The target was large ribosomal subunit protein uL13 from the Patescibacteria group: MANSMKNVTIDATGRTLGRIASEAAYILMGKNEPDYQPNIAGKTIVTITNASKIKVTEKKLTQKMYERYSGYPGGLKFLSLKEVVARKGFSEALRLAVYGMLPANKLRPLRMKRLKISE

The starting design was a 79-residue minibinder: QPKIYGQDGLGFIAMDEDDDELKLYVRVPENDEERAEMYRIFRERKSDDYTDEEIDEMFEEEERMMYEIDDIYEEVKNQ

The site centered on a target strand running from G75 to S80. The binder's third strand paired with it, forming backbone hydrogen bonds to target K77, L79 and L81. The binder's first helix lay against the target loop bearing Y72 and P73, while its second helix reached target R87, K88, Y99, K106 and R108. All structures and binding outcomes described here were computed, and none was measured in an assay.

The first candidate, D20E/Y50L, was predicted to bind about as tightly as the starting design, which remained the running best. Binder D20 had only grazed target T57, whereas the longer glutamate lay against T16 and T57 and formed a salt bridge with K59. Leucine at position 50 gave up most of the tyrosine's contact with target K106, so gain and loss may have offset each other.

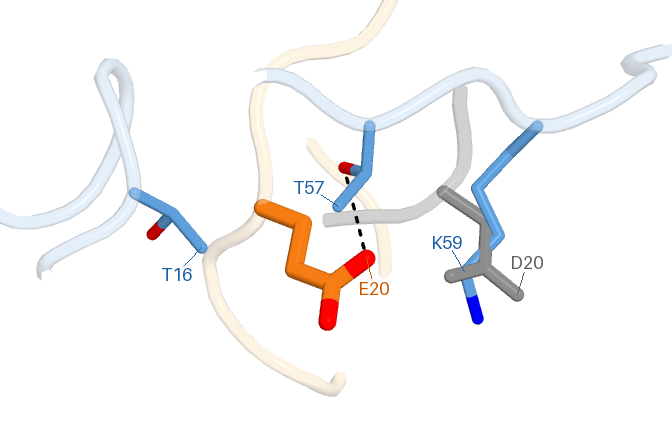
D20E beside target T16, T57 and K59, with the old binder laid onto the new pose, the old side chain in gray, the new in orange and target residues in blue. Only one of the repeated predictions is pictured each time, with dashes for its possible hydrogen bonds; a bond that most other predictions lack is treated as absent in the text.

D20E/Y73D was predicted to diminish binding sharply and was discarded. Binder Y73 had covered target K77, F78 and L79, and the candidate could not be placed reliably on the target. Since D20E had just been tolerated, the likelier cause was the exchange of a broad aromatic ring for a short, charged side chain.

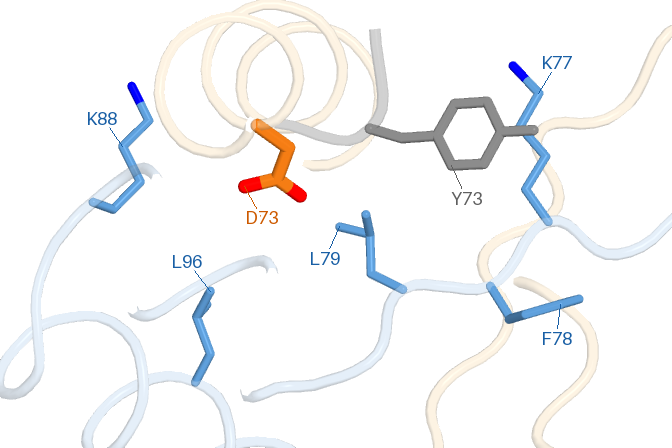
Y73D near target K77, F78 and L79, with the candidate laid onto the earlier design's pose.

With E54V/I69M, predicted binding was far weaker, and the pair was dropped. Valine could not keep the salt bridge from binder E54 to target K106, and methionine replaced a branched side chain at the fringe of target L79 and L96. No dependable model of the complex emerged to separate these effects.

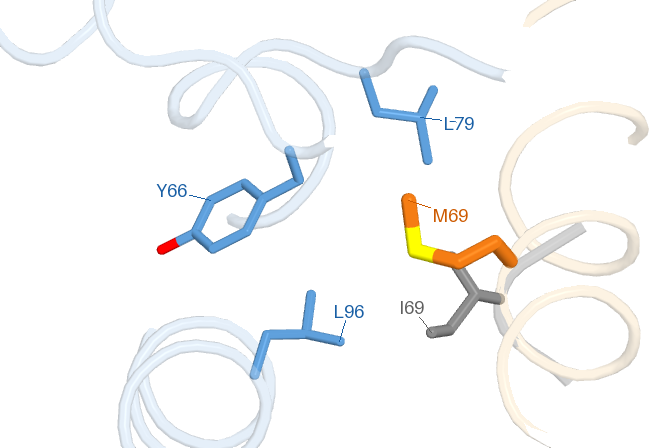
I69M near target Y66, L79 and L96.

F12Y/E21M was also predicted to bind much more weakly and was set aside. Binder F12 had rested against target L76, and binder E21 against target L61. An added hydroxyl may have suited the leucine contact poorly, or the loop may have needed its acid, but the candidate's position was too uncertain to tell.

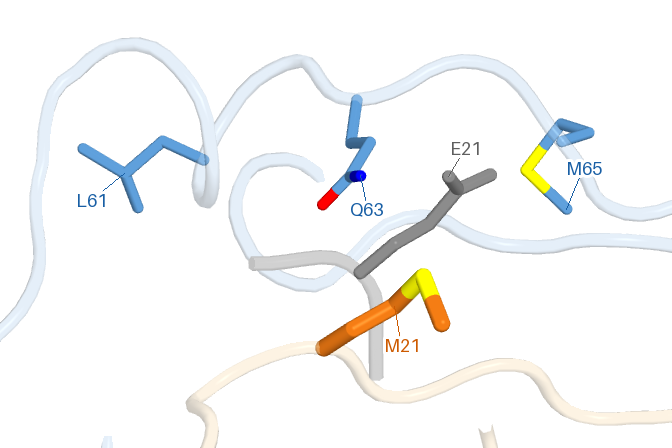
E21M near target L61, Q63 and M65.

D19Y/I41F left predicted binding essentially unchanged and was not adopted. Binder D19 had lacked a consistent partner, and tyrosine there reached target K59. Phenylalanine at position 41 met target Y72, as isoleucine had. Contacts lost elsewhere, including a hydrogen bond from binder R27 to target S70, may have balanced any gain.

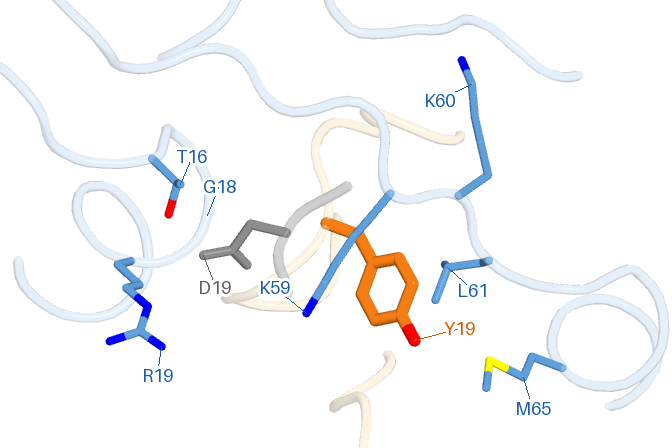
D19Y near target T16, R19, K59 and L61.

L22V/F42Y/V76I was predicted to boost binding and became the running best. Valine at binder position 22 kept the backbone hydrogen bond to target L81 and the contacts with L17 and L81, but no longer reached G18 or M101. Binder Y42 stayed against target Y72, while I76 retained target E83 and R87 and lost L79. Elsewhere, binder E61 gained contact with target Y99. These contacts did not readily explain the improvement, and no single replacement could be credited.

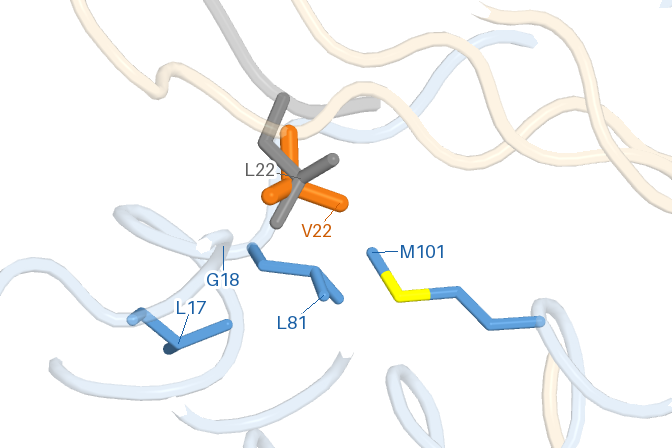
L22V among target L17, G18, L81 and M101.

For R27L/E74D, predicted binding held about level, and the running best stood. Leucine preserved binder R27's contacts with target Y72 and L76 but lost its hydrogen bond to the backbone of G74. The shorter aspartate at binder position 74 gave up a salt bridge to target K77. Neither polar interaction therefore appeared essential.

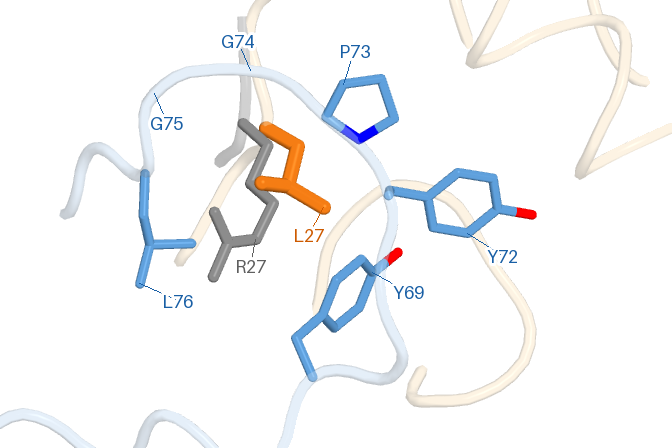
R27L beside target Y72, G74 and L76.

D16F/Y25R was predicted to diminish binding greatly and was rejected, with no reliable bound arrangement found. Binder D16 had made no lasting contact, but Y25 had nestled among target Y66, L76 and F78. A flexible, charged arginine plausibly fitted this aromatic and aliphatic patch poorly, although phenylalanine could also have disturbed the binder's loop.

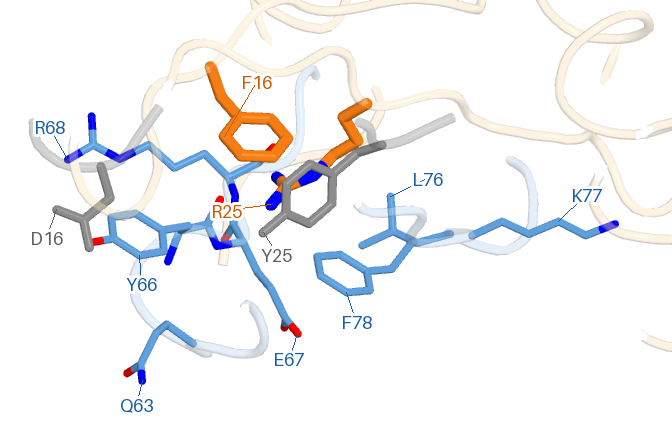
Y25R and D16F with target residues including Y66, L76 and F78, the candidate laid onto the earlier design's pose.

M38F/I41L/E62H was predicted to bind far more weakly and was not kept. Phenylalanine at binder position 38 scarcely reached target P73, which methionine had contacted, while L41 still met target Y72. Histidine at position 62 lost the glutamate's salt bridge to target R108. Binder D8 paired with that arginine instead, apparently without making up for the losses.

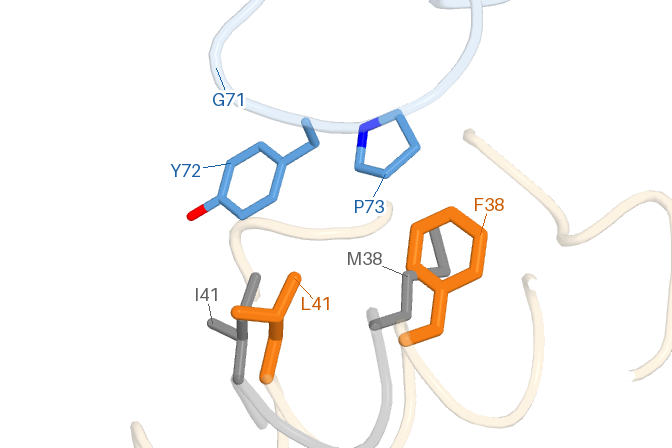
I41L and M38F beside target G71, Y72 and P73.

A steep fall in predicted binding followed L24S/M58Q, which was discarded. Binder L24 had hydrogen-bonded through its backbone to target L79 and leaned its side chain against L81. Binder M58 had lain along target N105 and K106. Both replacements exchanged nonpolar surface for polar groups, a possible reason why the candidate had no trustworthy position on the target.

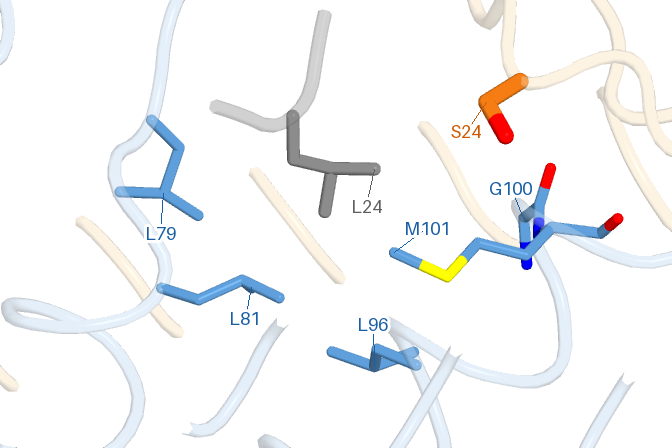
L24S near target L79, L81 and L96, with the candidate laid onto the earlier design's pose.

D19K/E34P/R45K was predicted to bind much more weakly and was dropped. In the running best, binder D19 formed a salt bridge with target K59, so lysine could have introduced repulsion. Proline at position 34 risked distorting the binder's first helix. Lysine at position 45 might not have reproduced the arginine's contact with target Y72 or its hydrogen bond to the S70 backbone. The modelled complex was too uncertain to distinguish these possibilities.

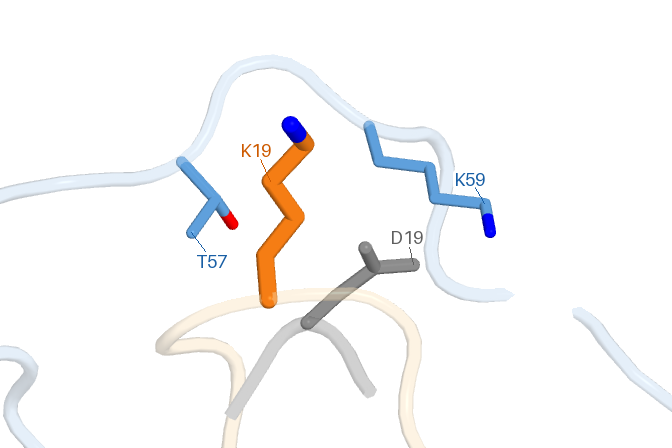
D19K near target T57 and K59, with the candidate laid onto the earlier design's pose.

I41R/E68K was predicted to bind more tightly and took over as the running best. Binder I41 had simply rested against target Y72, whereas arginine donated a hydrogen bond to the backbone of G71. Binder E68 had formed a salt bridge with target R95 but sat close to the like-charged E92. Lysine gave up the former pairing and turned the repulsion into a salt bridge with E92. Either replacement, or both, could have supplied the gain.

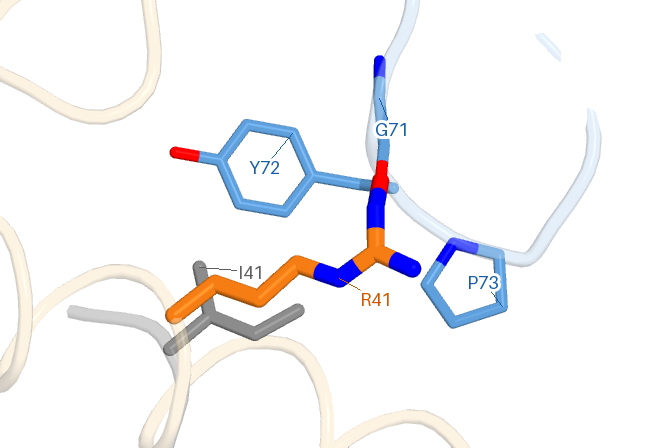
I41R beside target G71, Y72 and P73.

G11I/V22L was predicted to boost binding and was carried forward as the running best. Binder G11, lacking a side chain, had made no consistent contact, whereas isoleucine reached the ring of target Y99. Restoring leucine at position 22 recovered target G18 and M101 alongside L17 and L81. Nearby, binder D18 and D20 engaged target K59. Greater nonpolar coverage was a plausible explanation, though the two replacements' shares were unresolved.

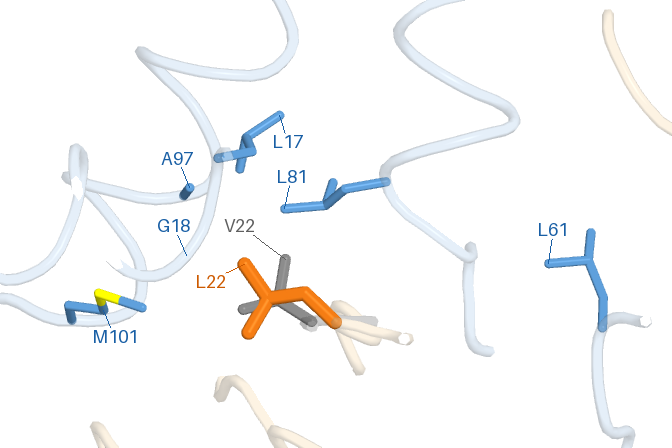
V22L among target L17, G18, L81 and M101.

L22V/Y42F made no appreciable difference to predicted binding, so the running best was retained. Of its former side-chain partners, binder position 22 kept only target L81, and the backbone hydrogen bond persisted. Phenylalanine at position 42 met target Y72 just as tyrosine had. Leucine's extra reach thus seemed dispensable, which suggested, without proving, that G11I had mattered more in the preceding candidate.

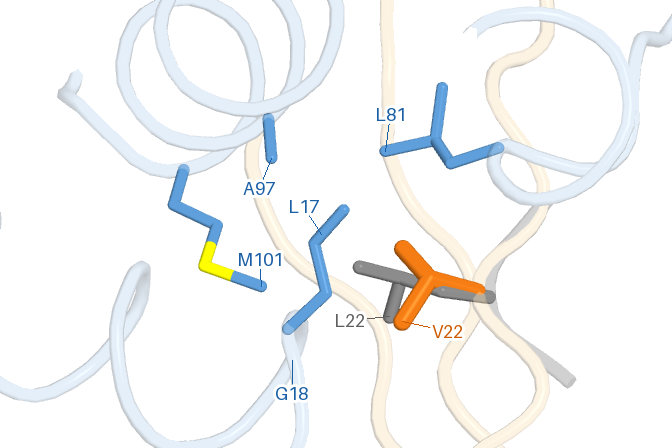
L22V near target L17, L81, A97 and M101.

L22F/R27E was predicted to diminish binding markedly and was rejected. Phenylalanine at binder position 22 kept target L17 and L81 and reached A97, but lost G18 and M101. Glutamate at position 27 retained only target L76, losing the contact with Y72 and the hydrogen bonds to the Y72 and G74 backbones. Leucine had been tolerated at 27 without such bonds, so the negative charge, the lost Y72 contact or the bulk at 22 seemed likelier causes.

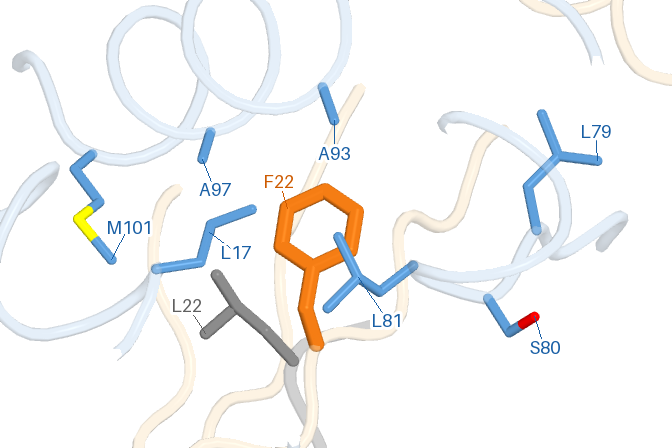
L22F among target L17, L81, A97 and M101.

G6V/I13V/Y73E was predicted to bind far more weakly, leaving the running best in place. Binder G6 had been at the edge of target G100 and I13 directly against it, so valine might have crowded one position and underfilled the other. Binder Y73 again lost the ring that had covered target K77, F78 and L79. As with aspartate there, the complex could not be modelled reliably, which suggested a need for the ring, although neither replacement was tested alone.

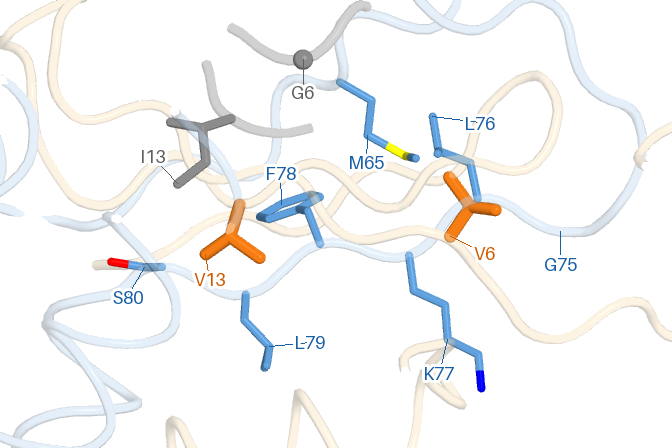
I13V and G6V with target M65 and G75 through S80, the candidate laid onto the earlier design's pose.

The best design overall came from the G11I/V22L candidate and differed from the start by G11I/I41R/F42Y/E68K/V76I. It was predicted to bind far more tightly than the starting design, with a confidently modelled interface.

Its sequence was: QPKIYGQDGLIFIAMDEDDDELKLYVRVPENDEERAEMYRRYRERKSDDYTDEEIDEMFEEEERMMYKIDDIYEEIKNQ

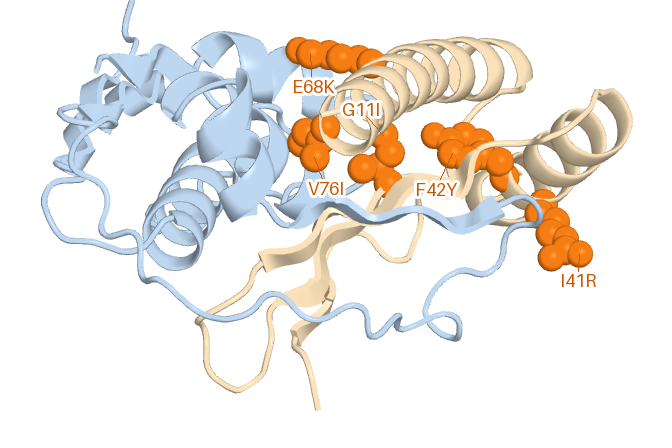
The whole final complex, with the target in pale blue, the binder in pale orange and side chains that differ from the start as orange spheres.

For this target, the predictions favored a binder strand spanning positions 22 to 28, paired through its backbone with target G75, K77, L79 and L81. Nonpolar and aromatic side chains surrounded that pairing: leucine or valine at binder 22, leucine at 24, tyrosine at 25 and 73, and phenylalanine at 12. Isoleucine at binder 11 extended the coverage to target Y99. Around target Y72, the favored binder residues were arginine or leucine at 27, either tyrosine or phenylalanine at 42, and arginine at 41, within hydrogen-bonding reach of the target backbone.

At the rim, the predictions favored complementary charge, with lysine at binder 68 opposite target E92 and acids at binder 54 and 62 opposite target K106 and R108. They disfavored candidates with acids at binder 27 or 73, arginine at 25, serine at 24, phenylalanine at 22, lysine at 19, or loss of the acids at 54 or 62. Because every replacement was made alongside others, these preferences remain inferences from combinations.